# A nanobody interface with an MmcQ/YjbR family protein

The target, an MmcQ/YjbR family DNA-binding protein from Pseudomonadota: MTPAQARQLALGLPGAVEKPHHDLTSFRLPGVKGRIFATMTPDGAELRAFIKDDDARDAWIAREPGAVQPLYWGGKRCGVKVLLAHAKPAWVQPLLAQAWRDNGGPRADVATLG

The starting nanobody: QVQLQESGGGLVQPGGSLRLSCAASGFTVSNSAMSWVRQAPGEGREWVSFIGAIIGFEYYADSVKGRFTIARDNVKNTLYLLMDSLKSDDTAVYYCAKRDIGENGPVKDYWGQGTQVTVSS

Folding the sequences together gives this model.
């Protein structure tokens, strides 16, 4: 799948906003306390999703071993890396939705009502 | 131009059912990321359910999972929320929302006017 498709999937989640994060693109929830649920590398090769549950991370890796790898922060697993060249929208969408849920998506204060 | 019009709210007893409708114009519901959002008195907005644009992925808040169903009718260009086993905690104004994700452009959200659901014993 393409980086543009990955962006469409990430921003399709309720409340998701796109902001720079160092040299990465970040997908996060709105507001000062809005958490990042995913990032994408500048070359568009990797989508990185922050998934809390160890079993869920292992299940994604086992399901798509050619496309999904562990993501580490400070020596601890914090999510998964998705190699977009080997990825398909059909399973990337639920993967991103899980990251969104794990990072407060359902309770985020989203766009003001008009 | 994009317009969303909710209907189907009302007063219902606990354990009852309702079907909310969101009639859409200016876009095709089958191709759009769409949501139901509710707001109870004195509370913030809560995402109830959404349906994805690309593969129709469905999400439900834990508080409604197993009781509510999101659905699209492509012929009527309408989004539904089927609500079963209603509880007093489901009392809220329910809004339909659509998210536009422009190719390389900004994200834009559209909202309907809301429909009141009241669950009282």

The site spans the target's first helix around R7 and L11, the following L13–A16 loop, the helix around Q93–R101, and the C-terminal tail. Numbering runs sequentially along each chain, not by an antibody scheme, and residues belong to the binder unless marked as the target's.

All structures and binding changes here are computed, not measured in a lab. Each variant is built on and compared with the baseline, the best design so far.

## CDR2 and its neighbors

Q: F50 touches target L13, P14 and W100, and I101 touches target Q8 and L11. Does the F50L+I101Q variant lose affinity?

A: Yes, predicted affinity falls sharply, and the baseline stays. No reliable bound structure emerges. Both replacements plausibly reduce nonpolar contact, but their effects cannot be separated.

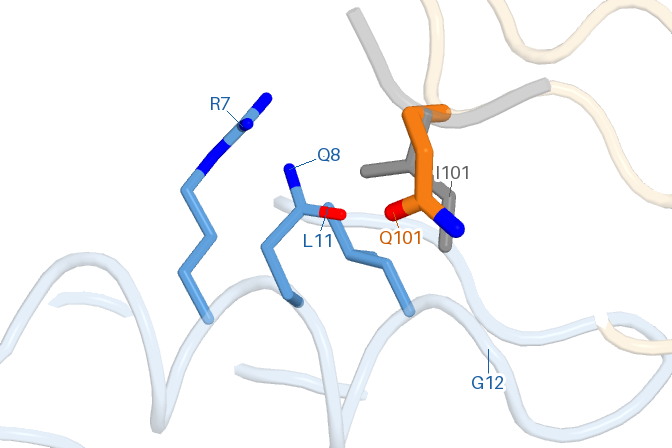
I101Q on the baseline's pose near target Q8 and L11, with the old side chain gray, the new one orange and target residues blue. In every panel, a dashed line is a polar contact in that particular model; only those that persist from model to model count as bonds in the text.

Q: F57 lies against target Q93, P94 and A97, and Y59 against target W100 and R101. How would F57M+Y59D change engagement?

A: Predicted engagement is about unchanged, so the baseline stays. M57 covers the same residues, and D59 forms a salt bridge with target R101, which may offset the lost ring.

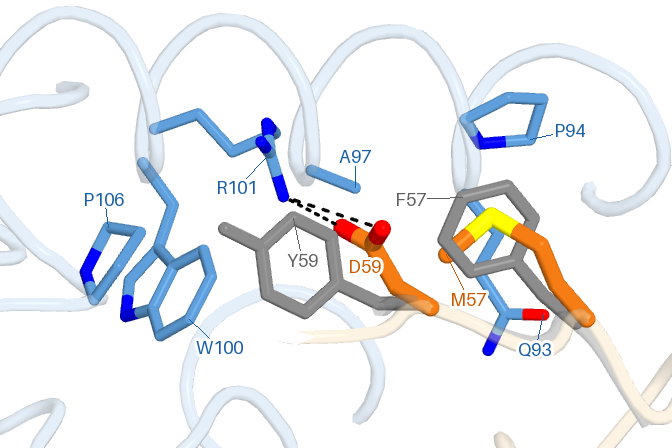
F57M+Y59D beside target Q93, P94, A97 and R101.

Q: F57L changes that same contact with target Q93, P94 and A97. Good idea or bad idea for binding?

A: Bad idea; predicted binding drops, and F57 stays. L57 retains only target P94, probably because branched leucine reaches less far along the helix than phenylalanine or methionine.

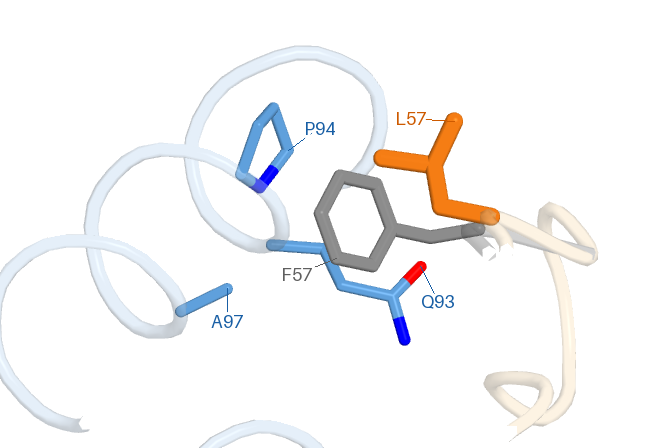
F57L beside target Q93, P94 and A97.

Q: A33 in CDR1 grazes target G12, while I101 in CDR3 meets target Q8 and L11. What's the likely effect of A33H+I101V?

A: Likely a gain in binding, and this variant becomes the baseline. H33 rests on target G12, while V101 keeps its packing and adds a hydrogen bond from its backbone to target Q8. Histidine may fill the space beside glycine, though either replacement could drive the gain.

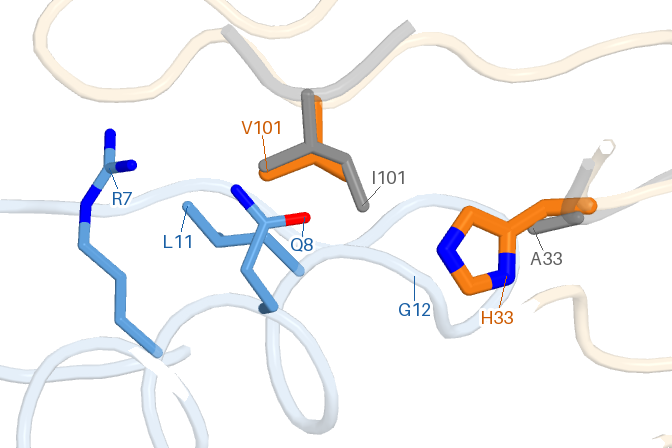
A33H+I101V beside target Q8, L11 and G12.

Q: G52 in CDR2 only brushes target Q93. Does G52P strengthen or weaken the complex?

A: It strengthens the modelled complex and is carried forward. P52 presses on target Q93 and I54 reaches target P89, although some framework contacts disappear. Proline probably adds surface while stiffening the loop.

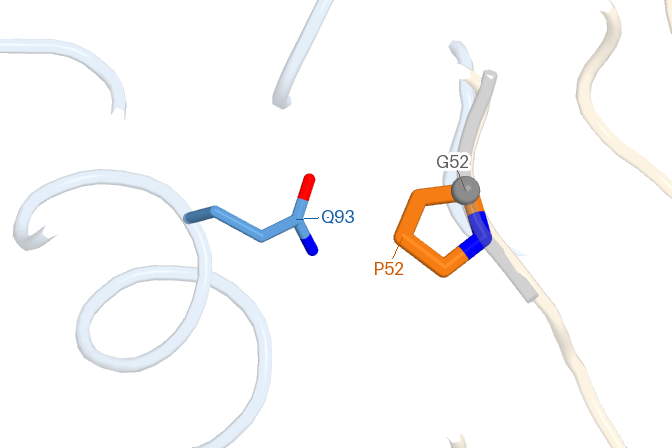
G52P beside target Q93.

Q: F50 now covers target G12, L13 and P14, and Y59 touches target A97. Relative to the baseline, would F50L+Y59I be expected to raise or lower binding?

A: Lower it greatly, most likely, so neither is kept. I59 still meets target A97, but L50 holds only target P14, and P52 leaves target Q93. Losing the broad ring at 50 is a plausible cause, though it is not isolated.

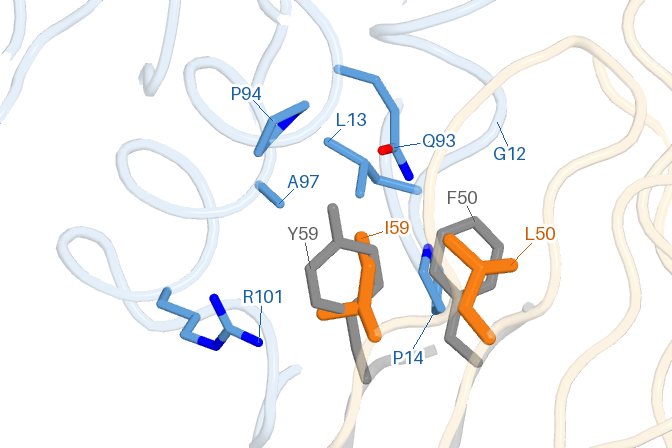
F50L+Y59I beside target G12, L13, P14 and A97.

## CDR3 and CDR2 along the target's loop and helices

Q: Y59 touches target A97, while R99 in CDR3 hydrogen-bonds to the backbone of target L11, L13 and A16. Does the Y59F+R99V variant lose affinity?

A: Yes, the predicted loss is large, and the baseline stands. The binder has no dependable placement. Y59F removes only a hydroxyl, so suspicion falls on valine, whose side chain cannot donate hydrogen bonds.

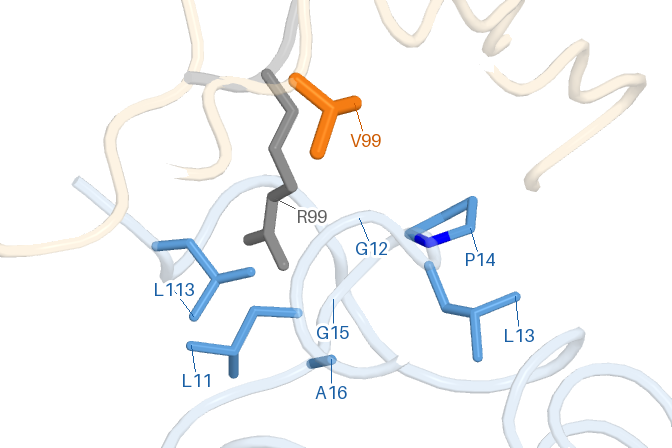
R99V on the baseline's pose, beside target L11–A16.

Q: F57 contacts target A90, Q93 and P94, while N104 in CDR3 skims target R7. How would F57V+N104D change engagement?

A: It weakens predicted engagement and is dropped. V57 makes a backbone hydrogen bond to target Q93 but loses the ring's packing, and D104 forms no salt bridge with target R7. Short reach at 57 again seems the likelier cause.

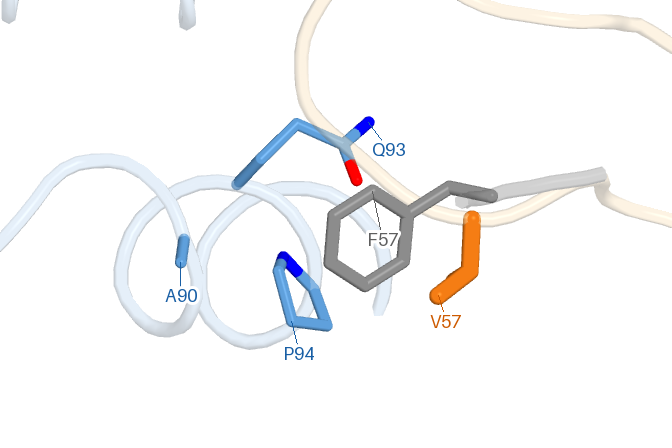
F57V beside target A90, Q93 and P94.

Q: V101 touches target Q8 and L11, and the G102 backbone bonds to target R7. Is V101S+G102Q a good or bad idea for binding?

A: Bad idea; computed binding drops, and the baseline remains. Those contacts survive, and S101 even adds a hydrogen bond to the target Q8 backbone. F57 loses target A90, but the contacts do not clearly explain the result.

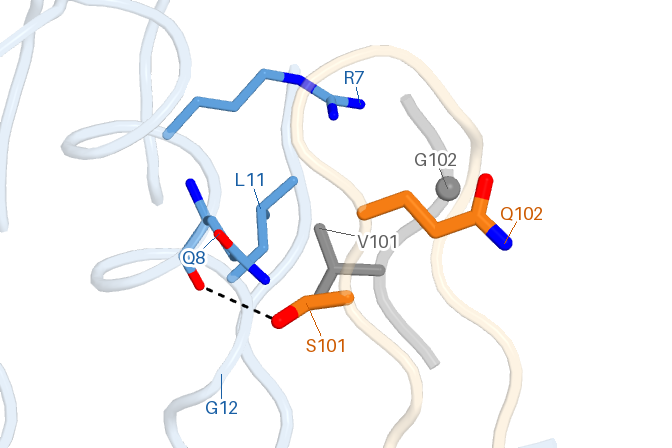
V101S+G102Q beside target R7, Q8 and L11.

Q: R99 bonds to the target's L11–A16 stretch, and D109 in CDR3 leans on target L113. What's the likely effect of R99T+D109S?

A: Likely a large loss in binding, so the pair is discarded. No trustworthy complex is predicted. Threonine is probably too short to replace arginine's hydrogen bonds, although D109S may contribute.

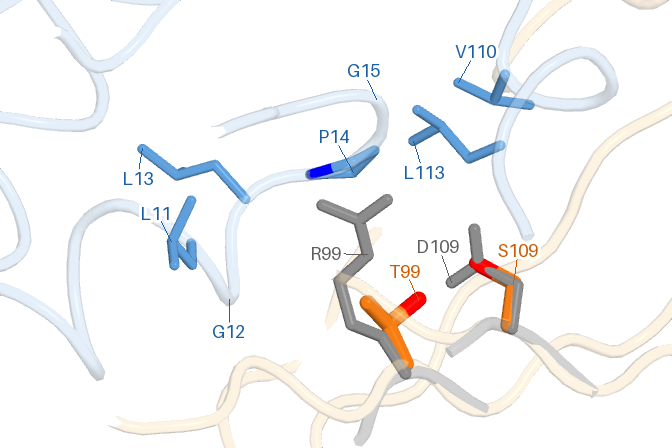
R99T+D109S on the baseline's pose, beside target L11–G15, V110 and L113.

Q: Besides its hydrogen bonds, R99 lies against target G12 and G15. Does R99I alone strengthen or weaken the complex?

A: It severely weakens the predicted complex, and R99 stays. This single replacement leaves no convincing binding mode. Hydrophobic bulk apparently cannot stand in for a guanidinium group that reaches several backbone carbonyls.

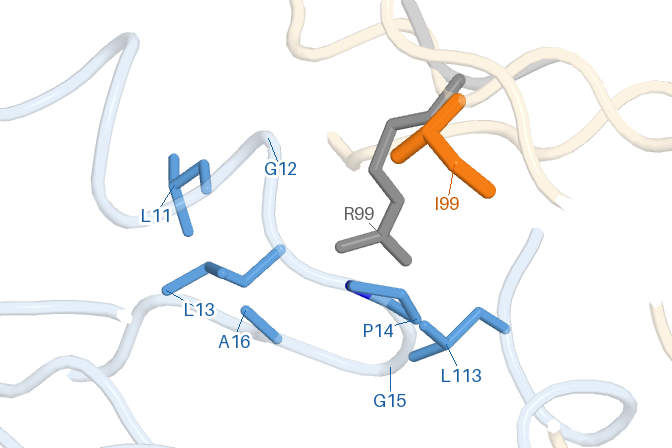
R99I on the baseline's pose, beside target L11–A16 and L113.

## The target's tail, first helix and loop

Q: K108 in CDR3 has no consistent target contact, and D109 touches target L113. Relative to the baseline, would K108Y+D109V be expected to raise or lower binding?

A: Raise it, most likely, and both join the baseline. V109 meets target L113 and G114, R99 gains a hydrogen bond to the target L113 backbone, and Y108 finds no steady partner. Valine probably suits this nonpolar patch better than aspartate, though Y108 could help indirectly.

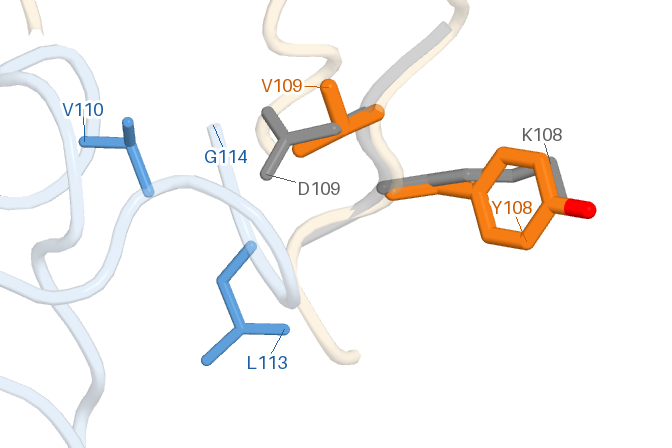
K108Y+D109V with target V110, L113 and G114.

Q: The backbone of G105 in CDR3 hydrogen-bonds to target R7. Does the G105W variant lose affinity?

A: Yes, predicted affinity drops steeply, and glycine stays. W105 loses that bond and hardly meets target R7, while R99 loses its bond to target L113. The loop may need a shape that glycine readily allows.

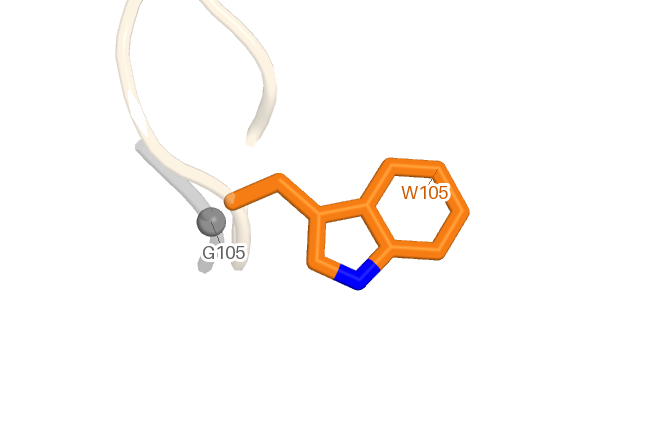
G105W, with no target residue close enough to be drawn.

Q: R99 now bonds to the backbone of target L11, L13, A16, L113 and G114. How would R99S change engagement?

A: It greatly weakens predicted engagement and is not kept. The bound arrangement becomes uncertain, presumably because serine, though polar, cannot span the target's loop and tail.

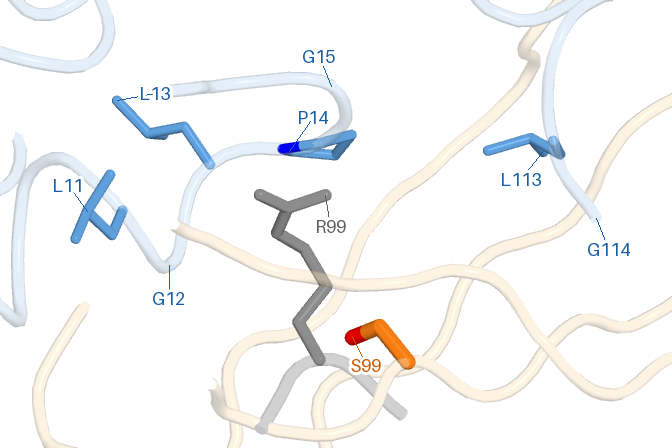
R99S on the baseline's pose, beside target L11–G15, L113 and G114.

## The CDRs across the site

Q: P52 rests on target Q93, and the G102 backbone bonds to target R7. P52D+G102R: good idea or bad idea?

A: Bad idea; expected binding drops, and the baseline holds. Both contacts persist, while F50 trades target G12 for target W100 and Y60 loses a backbone bond to target R101. Replacing proline and glycine may alter loop shape, but the contacts give no clear cause.

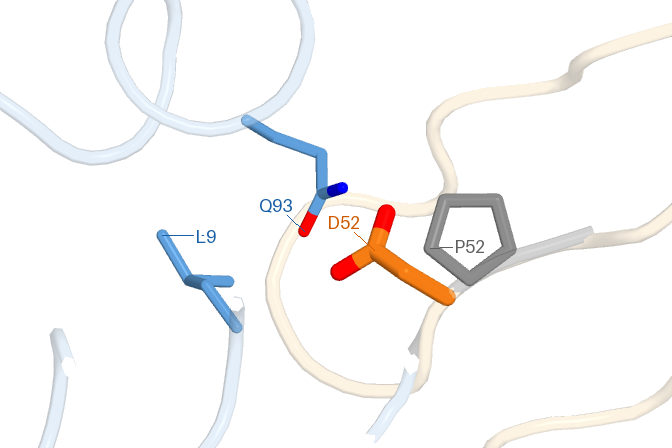
P52D beside target L9 and Q93.

Q: H33 touches target G12, and F50 covers target G12, L13 and P14. What's the likely effect of H33I+F50V?

A: Likely a large loss in binding, so neither is adopted. I33 keeps target G12, but V50 reaches only target P14, and P52, I54 and Y59 lose helix contacts. The resemblance to F50L+Y59I suggests that the ring matters, without isolating it.

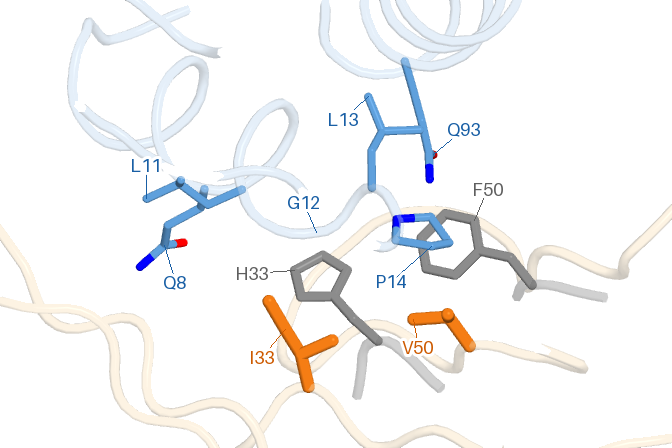
H33I+F50V beside target G12, L13 and P14.

Q: V109 sits against target L113 and G114. Does V109S strengthen or weaken the complex?

A: It weakens the modelled complex drastically, and V109 stays. No reliable placement remains. Serine may offer too little packing surface; polarity alone is an incomplete explanation, since aspartate here supports a bound structure in earlier designs.

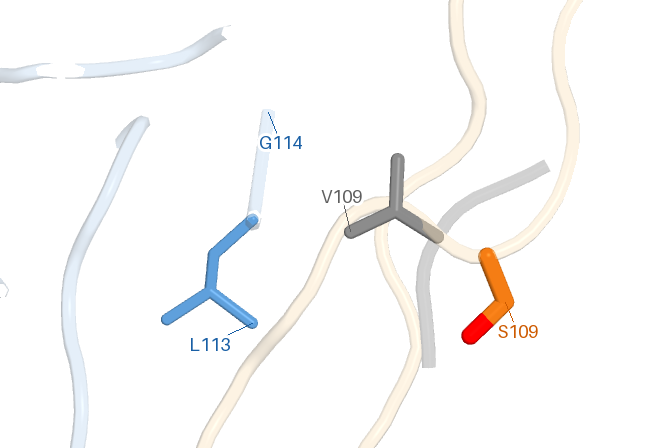
V109S on the baseline's pose, beside target L113 and G114.

Q: R99 links the target's loop and tail, while N104 grazes target R7. Relative to the baseline, would R99G+N104G be expected to raise or lower binding?

A: Lower it sharply, most likely, leaving the baseline in place. No credible complex emerges. Losing arginine probably dominates, in line with the other replacements at 99.

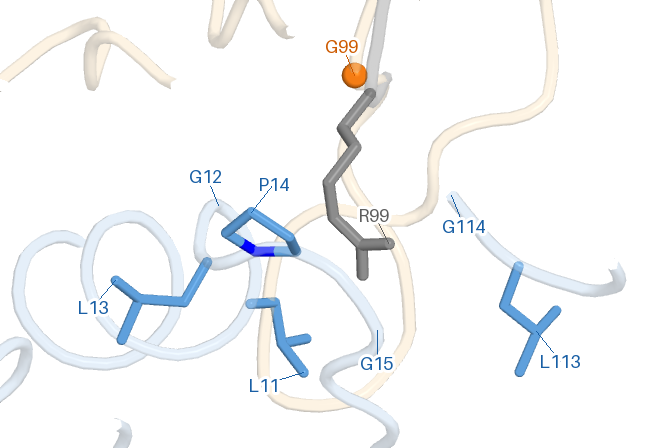
R99G on the baseline's pose, beside target L11–G15, L113 and G114.

## The whole interface

The best design carries A33H+G52P+I101V+K108Y+D109V. Its interface is confidently modelled, and its predicted binding is far better than that of the start.

Its sequence: QVQLQESGGGLVQPGGSLRLSCAASGFTVSNSHMSWVRQAPGEGREWVSFIPAIIGFEYYADSVKGRFTIARDNVKNTLYLLMDSLKSDDTAVYYCAKRDVGENGPVYVYWGQGTQVTVSS

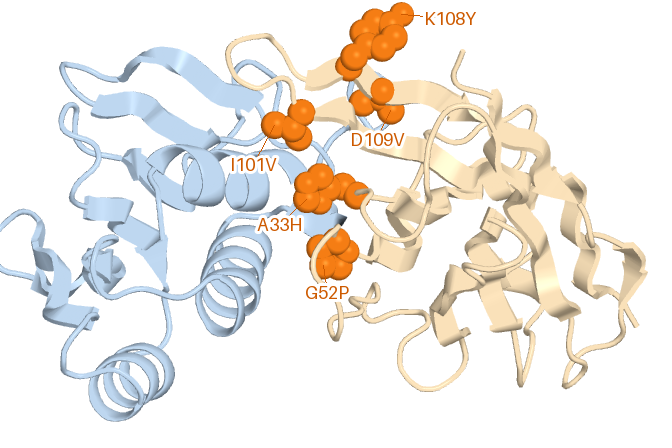
The final complex, with the target pale blue, the binder pale orange and side chains that differ from the start as orange spheres.

The predictions favor arginine at 99, bonding to the backbone of the target's loop and tail, together with glycine at 105 near target R7 and valine at 109 against target L113. They also favor an aromatic ring at 50 over target G12–P14, though that evidence comes from paired replacements.

Along the target's Q93 helix, they favor proline at 52 and a long hydrophobic side chain at 57, while 59 appears more tolerant. H33 and V101 are favored as a pair at the target's first helix.

The changes to avoid, by these predictions, are replacing R99, putting shorter branched side chains at 50 or 57, adding tryptophan's bulk at 105, and placing serine at 109. Both variants that replace G102 also fare worse, so glycine is the safer choice there.